# Redesigning a Three-Helix Minibinder Against a Winged Helix-Turn-Helix Protein

The target is a winged helix-turn-helix protein from *Chishuiella changwenlii*.

Target sequence: MHFTATFKEKAIQEMCLRAGYPNVSAYASKIGAKEFARKREKFYEEFYTEENEKYKISNSSETVIKYKDLPEKLELIFQYLTENPESRIYKVEDLFSFSRSYLNIISKLGYIKNNGTKYNPLFTVNRNNKSTSEIIAEVRNYAKINQRRNRLNEAKRIDNGE

Starting binder: SKELEEMAEEILEFIKKNAKDKEEAERAIRFFEKRSEEYKNDPDELFLQHVLMMMLAMDKFLGR

Predicted complex (target, then binder):
């Protein structure tokens, strides 16, 4: 903690030095201080917006595009996790372009189980004699129920005097 | 470029070492990797993305 500000400045300064600038202020001045600030603000905004917007569902357009591939992708994901049970979930997201929220729901429904730890996973797959199309239908229904529940809980918190 | 690849490795290692948990680290890394791919053909903008990603990571993971 005591060296946090100094470490920040040194690490950023080293990156700027690689581009020929003595520090971030000199780099920002070369770009234009207002332009640098605008780009930094947009970058931060996009970072935090992405975490919120991956659950912003446009069921008709976004779901339809992903849905054409979802049962096929899930079949491949189940095969991958069976063959690679120590794989991290983000690798599954990247390799198959598959929604993390759906993977979480698939796990909550019991179709994949992490028998390891958060950082050292050990997955098993139990399809429970269902097709991947049936599983995707359950995931969608679960997601709808969660969205309704979240709205109700938010209204209760506001009414209870947060 | 080789320098940008070295910067990317430093950013990834910083995030992995300082994030609260593995899921938080992986979300930040995914964002950075997507931004890097988006700007891979614009070296000046790609360099800026690396600087901004390191600034954000330090603000997010060291500033609490």
């Amino acid at each position: 903690m005591h060296f946090t500000a100094t470490f920040k400045e040194k690490a950023i300064q080293e990156m700027c030095l690689r581009a020929g600038y003595p520090n971030v202020s000199a780099y920002a001045s070369k770009i234009g201080a207002k332009e640098f600030a605008r780009k930094r603000e947009k970058f931060y905004e996009e970072f935090y917006t992405e975490e919120n917007e991956k659950y912003k569902i446009s069921n008709s357009s976004e779901t339809v595009i992903k849905y054409k591939d979802l049962p096929e992708k899930l079949e491949l994901i189940f095969q991958y996790l069976t063959e690679n049970p120590e794989s991290r979930i983000y690798k599954v997201e990247d390799l198959f372009s598959f929604s993390r929220s759906y993977l979480n729901i698939i796990s909550k429904l019991g179709y994949i189980k992490n028998n390891g730890t958060k950082y050292n996973p050990l997955f098993t797959v139990n399809r429970n004699n269902k097709s991947t199309s049936e599983i995707i239908a359950e995931v969608r229904n679960y997601a709808k129920i969660n969205q309704r529940r979240n709205r109700l809980n938010e209204a209760k918190r506001i009414d209870n005097g947060e | 470029s080789k320098e940008l690849e070295e910067m990317a490795e430093e950013i990834l290692e910083f995030i992995k070492k300082n994030a609260k948990d593995k899921e938080e680290a992986e979300r930040a890394i995914r964002f950075f990797e997507k931004r890097s791919e988006e700007y891979k053909n614009d070296p000046d903008e790609l360099f800026l993305q690396h600087v901004l990603m390191m600034m954000l990571a330090m603000d997010k993971f060291l500033g609490r």

The structures and the outcomes below alike come from computation; none was measured.

## E10→Q / L56→Y / K60→W

The first step made three replacements in the starting design: E10→Q in the binder's first helix, and L56→Y and K60→W in its third. The variant came out far behind in the prediction, so the starting design remained the current lead. In that lead, E10 forms a salt bridge with the target's R18, L56 packs against the target's F43, Y44 and F47, and K60 lies against the target's F47. The variant had no reliable placement on the target, so its new contacts cannot be read. Glutamine carries no charge to pair with R18, which may have contributed, but the three effects cannot be separated.

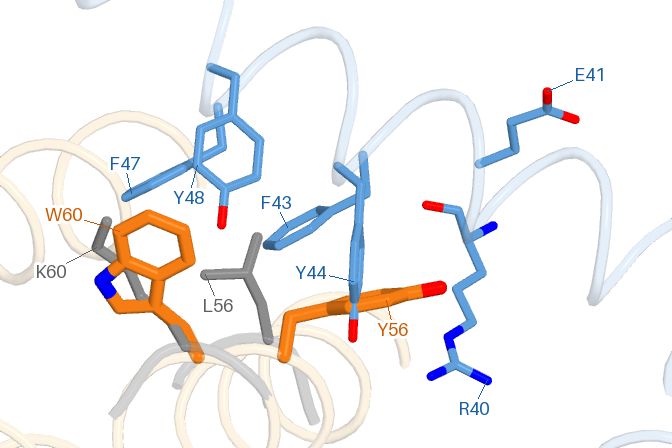
Binder replacements L56→Y and K60→W, with the old side chains in gray, the new ones in orange and target residues F43, Y44, F47 and Y48 in blue. Only one of the repeated predictions is pictured each time, with dashes for its possible hydrogen bonds; a bond that most other predictions lack is treated as absent in the text.

## E45→F / D59→S

Both replacements fell in the third helix, E45→F and D59→S. Predicted binding was far weaker, and neither was kept. E45 had paired with the target's K39, while D59 had made salt bridges with the target's K8 and R40 and a hydrogen bond to its Y44. No dependable pose emerged to show what replaced them. Both changes remove a negative charge that faced positive target residues, a likely reason for the large loss.

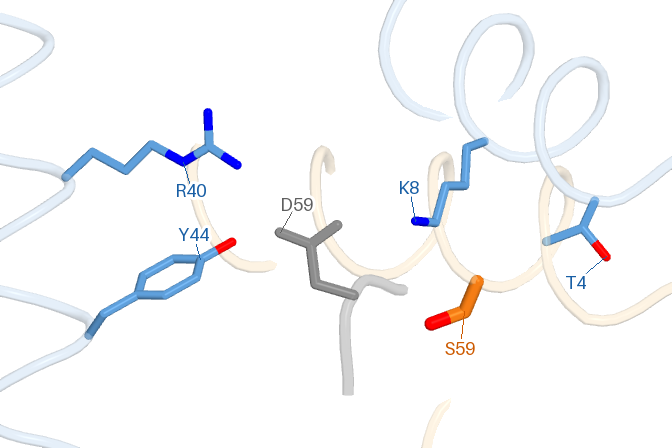
Binder replacement D59→S beside target residues K8, R40 and Y44.

## K22→R / F31→Y

Here two second-helix residues changed, K22→R and F31→Y. The score put the variant level with the current lead, which therefore stayed in place. Position 22 had no steady target contact before or after. At position 31, tyrosine kept the phenylalanine's packing on the target's F43, E46 and F47, added E50, and formed a hydrogen bond to the backbone of F43. Tyrosine is still aromatic, which may be why the site accepted it, though the extra contacts brought no visible gain.

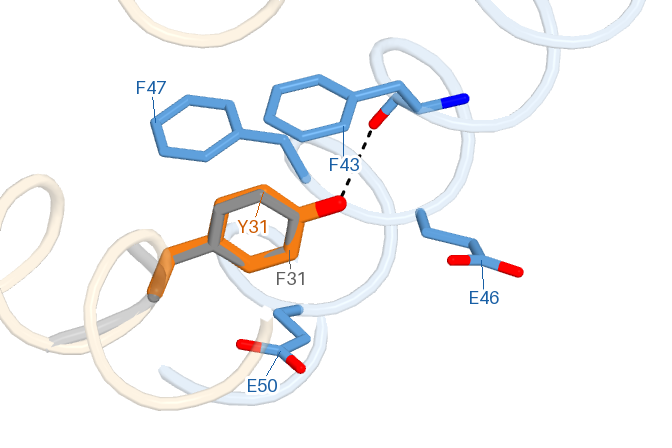
Binder replacement F31→Y among target residues F43, E46, F47 and E50.

## D21→M / L48→P

This step paired D21→M, in the loop before the second helix, with L48→P in the third helix. The result was far inferior by the score, and the current lead was unchanged. D21 had touched nothing on the target steadily. L48 had packed on the target's Y27, F36 and K39, and the variant gave no trustworthy interface to compare. Proline tends to disrupt a helix when placed within one, so L48→P is the more plausible culprit, although it was not tested alone.

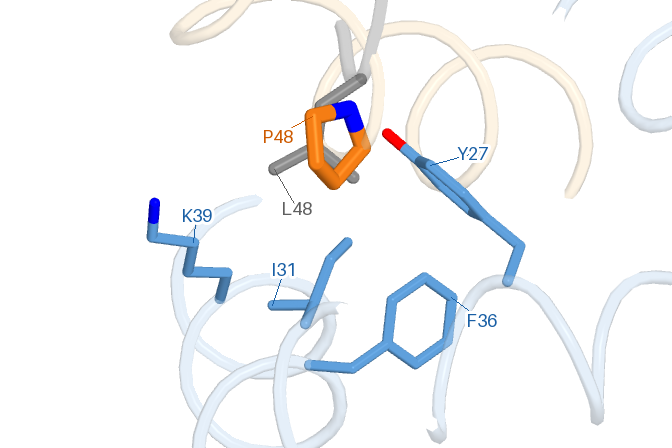
Binder replacement L48→P near target residues Y27, F36 and K39.

## E10→L / F31→M

One replacement was made in each of the first two helices: E10→L and F31→M. The pair was predicted to bind more weakly, and the current lead held. Leucine at 10 lost the salt bridge with the target's R18, though the binder's E6 picked one up. Methionine at 31 still packed on the target's F43, E46 and F47. Elsewhere, the binder's K34 lost its salt bridge with the target's E50, and its Q49 lost contact with F43. The missing charge at 10 and the missing aromatic ring at 31 could each have cost something; the prediction does not say which mattered more.

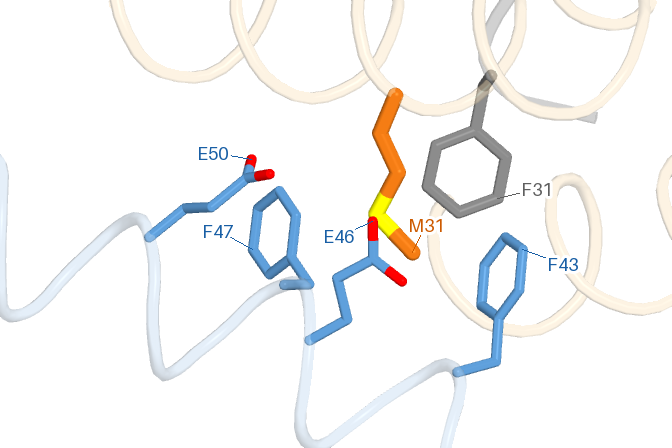
Binder replacement F31→M beside target residues F43, E46 and F47.

## K22→L / L56→W

K22→L in the second helix was combined with L56→W in the third. Predicted binding was much weaker, so neither replacement was carried forward. K22 had made no steady contact, whereas L56 had packed on the target's F43, Y44 and F47, with its backbone hydrogen-bonded to Y44. The variant could not be placed with confidence. Tryptophan is much larger than leucine and may not fit this position, but that remains an inference.

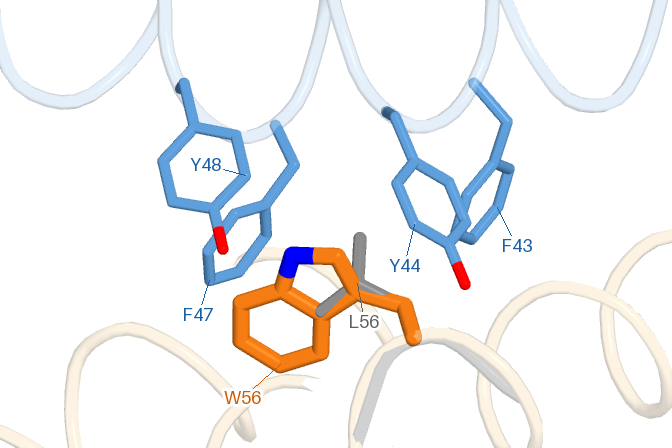
Binder replacement L56→W near target residues F43, Y44 and F47.

## R30→K / M58→I

Next came R30→K in the second helix and M58→I in the third. The variant matched the current lead in the prediction and did not replace it. R30 had formed a salt bridge with the target's E93 while sitting close to the like-charged K54; lysine held no steady contact. Isoleucine at 58 kept the packing on the target's F7, K8 and I12 but lost A11, as the whole pose shifted. One hydrophobic side chain had replaced another at 58, which fits the small effect.

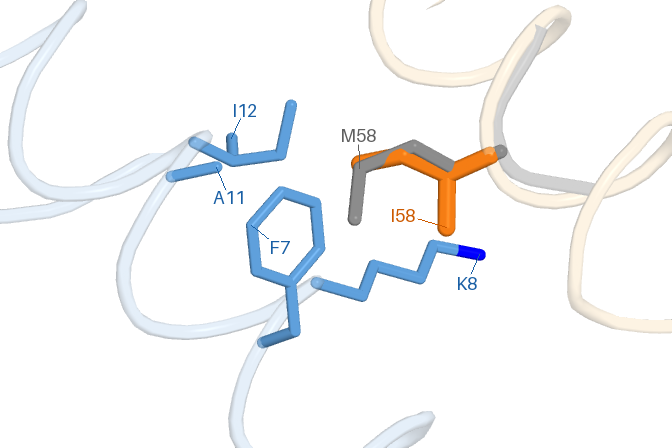
Binder replacement M58→I against target residues F7, K8, A11 and I12.

## E23→K / F31→H / L56→N

Three replacements were made together: E23→K and F31→H in the second helix, and L56→N in the third. The variant fell far behind, leaving the current lead as it was. E23 had no steady partner, but F31 and L56 both packed on the target's F43 and F47. The new interface was too uncertain to interpret. Histidine and asparagine are more polar than the residues they replaced, a probable mismatch with those two phenylalanines.

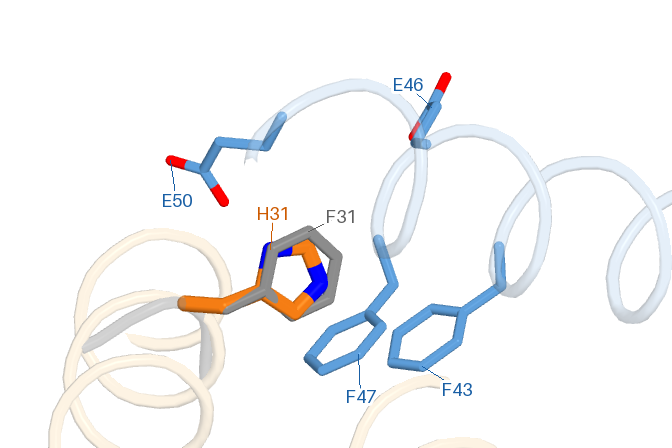
Binder replacement F31→H beside target residues F43, E46 and F47.

## I11→D / F14→Y / K20→R

This step changed I11→D and F14→Y in the first helix and K20→R in the loop after it. The combination was expected to reduce affinity, and the current lead stood. Isoleucine 11 had packed on the target's M15; aspartate made only faint contact with M15 and F7. Tyrosine 14 kept the packing on F7 and added F3, while position 20 remained without a steady contact. The binder's E5 gained contacts with the target's T117 and K118, but its D59 lost the salt bridge with K8. A charged aspartate beside hydrophobic M15 is a reasonable suspect.

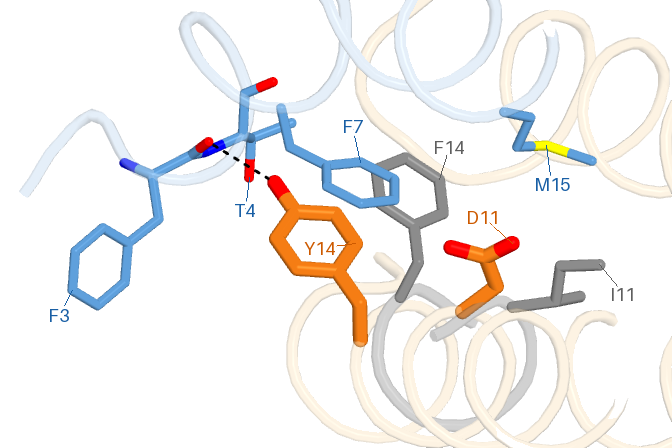
Binder replacements I11→D and F14→Y near target residues F3, F7 and M15.

## F31→Y / V51→S / K60→E

F31→Y returned, now with V51→S and K60→E in the third helix. Predicted binding was far weaker, and all three were set aside. Tyrosine 31 again packed on the target's F43, E46 and F47 and hydrogen-bonded to the backbone of F43. Serine 51 made only slight contacts, as valine had. Glutamate 60 exchanged packing on the target's F47 for contact and a hydrogen bond with Y48. The pose shifted, and the binder's K34 lost its salt bridge with the target's E50. Since F31→Y had been neutral in other company, the loss probably lies with the other two replacements or their combination.

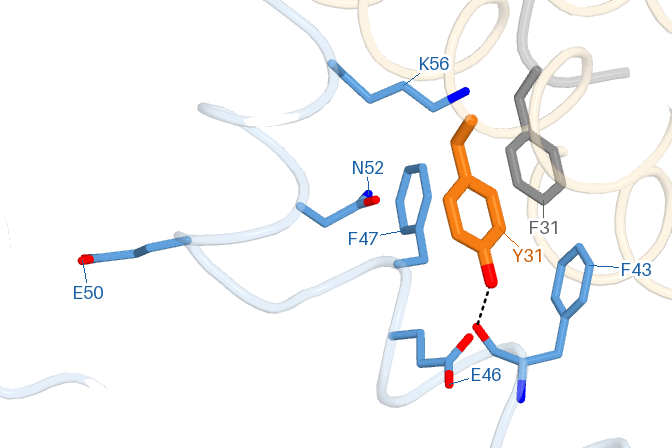
Binder replacement F31→Y among target residues F43, E46, F47 and N52.

## M58→Q / K60→Y

Two third-helix residues changed: M58→Q and K60→Y. This variant came out ahead in the prediction and became the current lead, so both replacements were carried forward. Glutamine 58 kept only the contact with the target's K8, giving up F7, A11 and I12. Tyrosine 60 retained F47 and added Y48. The aromatic ring probably suits those two aromatic target residues, but the pose shifted and the pair was not separated, so the gain cannot be assigned to either one.

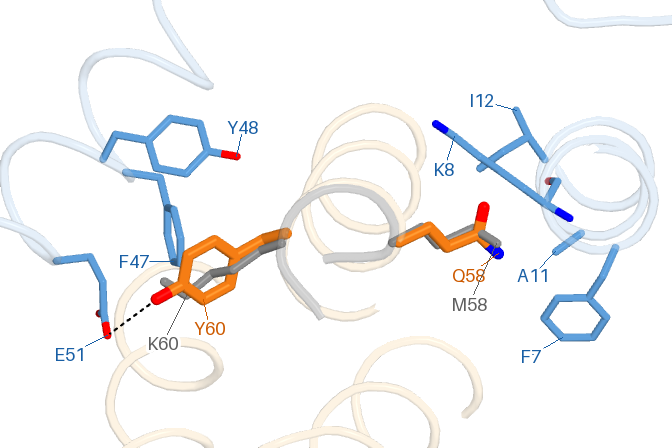
Binder replacements M58→Q and K60→Y near target residues K8, F47 and Y48.

## E3→M / K34→R

Building on that lead, this step combined E3→M in the first helix with K34→R in the second. It was predicted to bind more tightly, and both replacements joined the current lead. Glutamate 3 had packed on the target's R18; methionine kept that contact and added A19. Arginine 34 preserved lysine's salt bridge with the target's E50. Methionine's uncharged side chain may suit A19 better, though the share owed to each replacement is unknown.

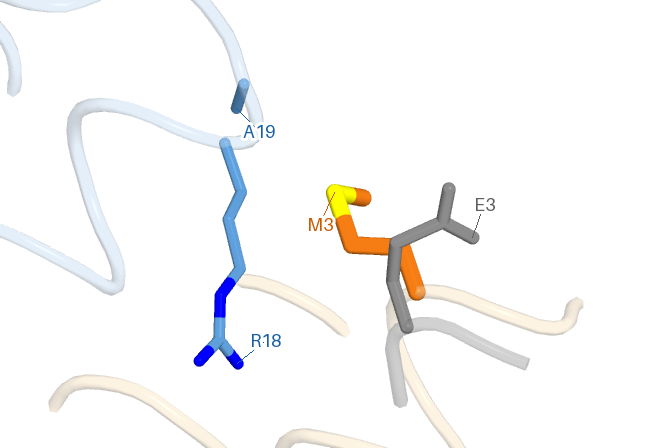
Binder replacement E3→M beside target residues R18 and A19.

## E24→F / L52→V

The replacements here were E24→F in the second helix and L52→V in the third. The variant was inferior by the score, and the current lead was retained. Phenylalanine 24 gained packing on the target's F47 and removed a negative charge near E51. Valine 52 kept the target's F36, R40 and F43 and added Y44. Yet the pose shifted, and the binder's Y60 lost both its packing on F47 and its hydrogen bond to E51. Those losses may outweigh the local gains.

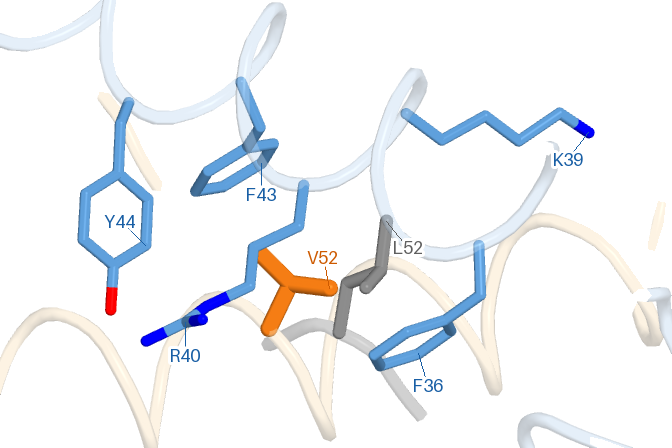
Binder replacement L52→V among target residues F36, R40, F43 and Y44.

## M7→I / E23→D / R27→F

One first-helix replacement, M7→I, accompanied two in the second helix, E23→D and R27→F. Predicted binding was stronger, and all three entered the current lead. Isoleucine 7 kept the target's M15 and added R18. Aspartate 23 formed a salt bridge with the target's K54, where glutamate had no steady contact. Phenylalanine 27 gave up a salt bridge with the target's E51 but packed on F47, E50, E51 and K54. The broader hydrophobic contact may have repaid the lost charge pair, although no single replacement can claim the gain.

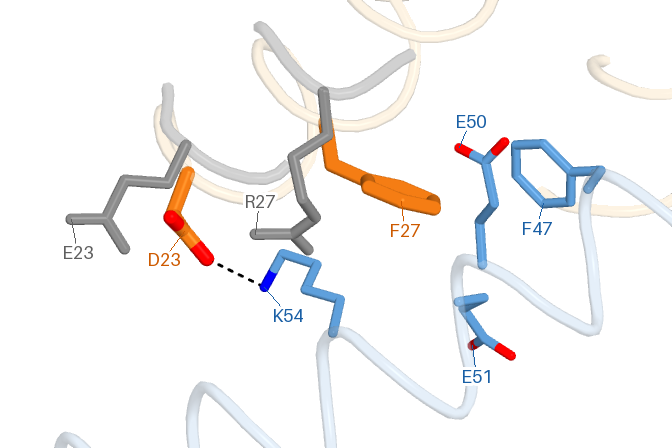
Binder replacements E23→D and R27→F near target residues F47, E50, E51 and K54.

## R34→Y / F47→I / L56→K

This step placed R34→Y in the second helix and F47→I and L56→K in the third. The outcome was far worse, and the current lead did not change. Arginine 34 had paired with the target's E50, the binder's F47 had packed on the target's M15, A19 and Y27, and L56 had packed on the target's F43, Y44 and F47. No convincing bound arrangement was found. Lysine puts a charge where leucine had met aromatic residues, one possible reason among three disruptions.

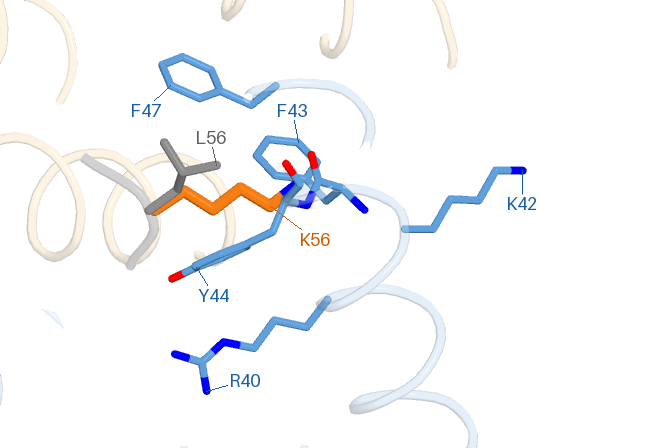
Binder replacement L56→K beside target residues F43, Y44 and F47.

## F31→H / E45→Y / L52→N

F31→H in the second helix was joined by E45→Y and L52→N in the third. The variant was predicted to bind far more weakly, so the current lead remained. The three original residues had served different roles: F31 packed on the target's F43 and F47, E45 paired with K39, and L52 packed on F36, K39, R40 and F43. The variant's own contacts were unresolved. Polar asparagine is a doubtful partner for F36 and F43, and tyrosine lacks the charge that paired with K39.

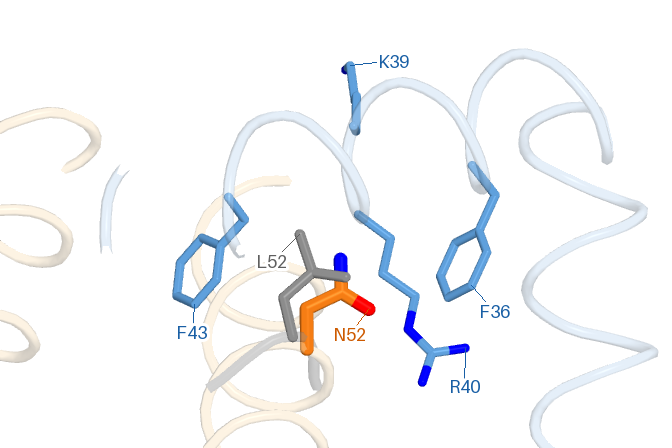
Binder replacement L52→N among target residues F36, K39, R40 and F43.

## R35→E / Y60→N

The replacements were R35→E in the second helix and Y60→N in the third. Predicted binding dropped sharply, and neither was accepted. Arginine 35 had formed salt bridges with the target's E46 and E50, while tyrosine 60 had packed on F47, Y48 and E51 and hydrogen-bonded to E51. The new pose was too unsure to describe. Glutamate at 35 would set like charges against each other, a likely contributor, while asparagine lacks tyrosine's aromatic ring.

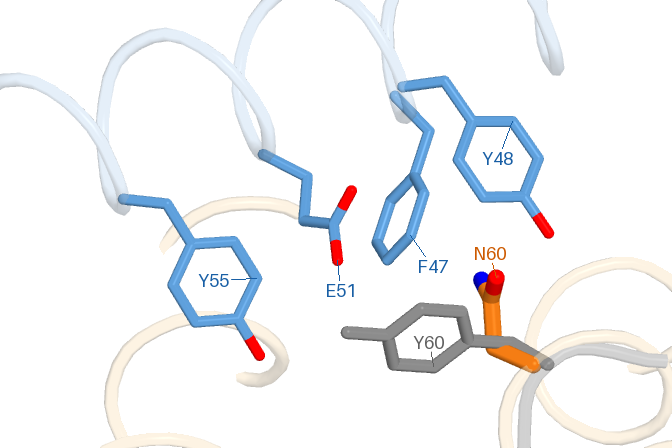
Binder replacement Y60→N near target residues F47, Y48 and E51.

## The Resulting Design

The overall best was the lead carrying E3→M, M7→I, E23→D, R27→F, K34→R, M58→Q and K60→Y. It was predicted to bind far more tightly than the starting design.

Final binder: SKMLEEIAEEILEFIKKNAKDKDEAEFAIRFFERRSEEYKNDPDELFLQHVLMMMLAQDYFLGR

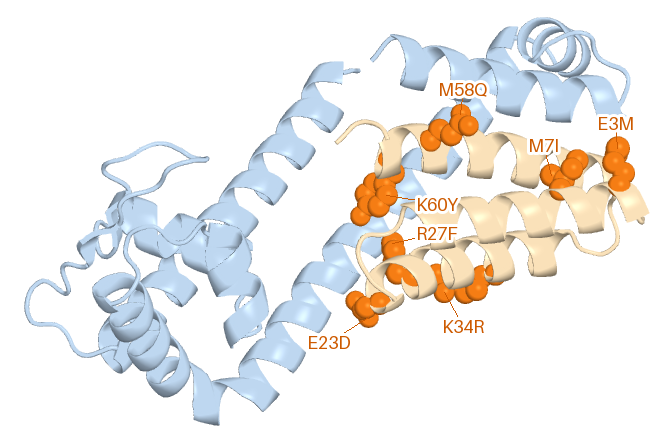
The whole final complex, with the target in pale blue, the binder in pale orange and the side chains that differ from the start as orange spheres.

## What This Target Wants From a Binder

The predictions favor a hydrophobic third helix. Leucines at 48, 52 and 56 pack around the target's F36, F43 and F47, and the binder's F47 reaches M15, A19 and Y27. Position 56 looks especially demanding: tyrosine, tryptophan, asparagine and lysine all appeared in variants that fell far behind, though never alone. Proline at 48 and asparagine at 52 are also best avoided, and even valine at 52 came with a loss.

On the second helix, an aromatic residue is favored at 31. Tyrosine was neutral in one pairing, while methionine and histidine appeared only in weaker variants. Phenylalanine at 27 and tyrosine at 60 belong to the final design and add packing around the target's F47, but each arrived with other replacements. At 58, isoleucine made little difference and glutamine came with a gain, so this position seems more tolerant.

Charge should complement the target. The predictions favor positive residues at 34 and 35, facing E50 and E46, and negative ones at 10, 23, 45 and 59, facing R18, K54, K39, and K8 with R40. Removing or reversing these charges at 10, 34, 35, 45 or 59 always accompanied a weaker prediction, although never in isolation. On the first helix, hydrophobic residues at 3, 7 and 11 suit the surface around M15 and A19, and aspartate at 11 is a poor prospect.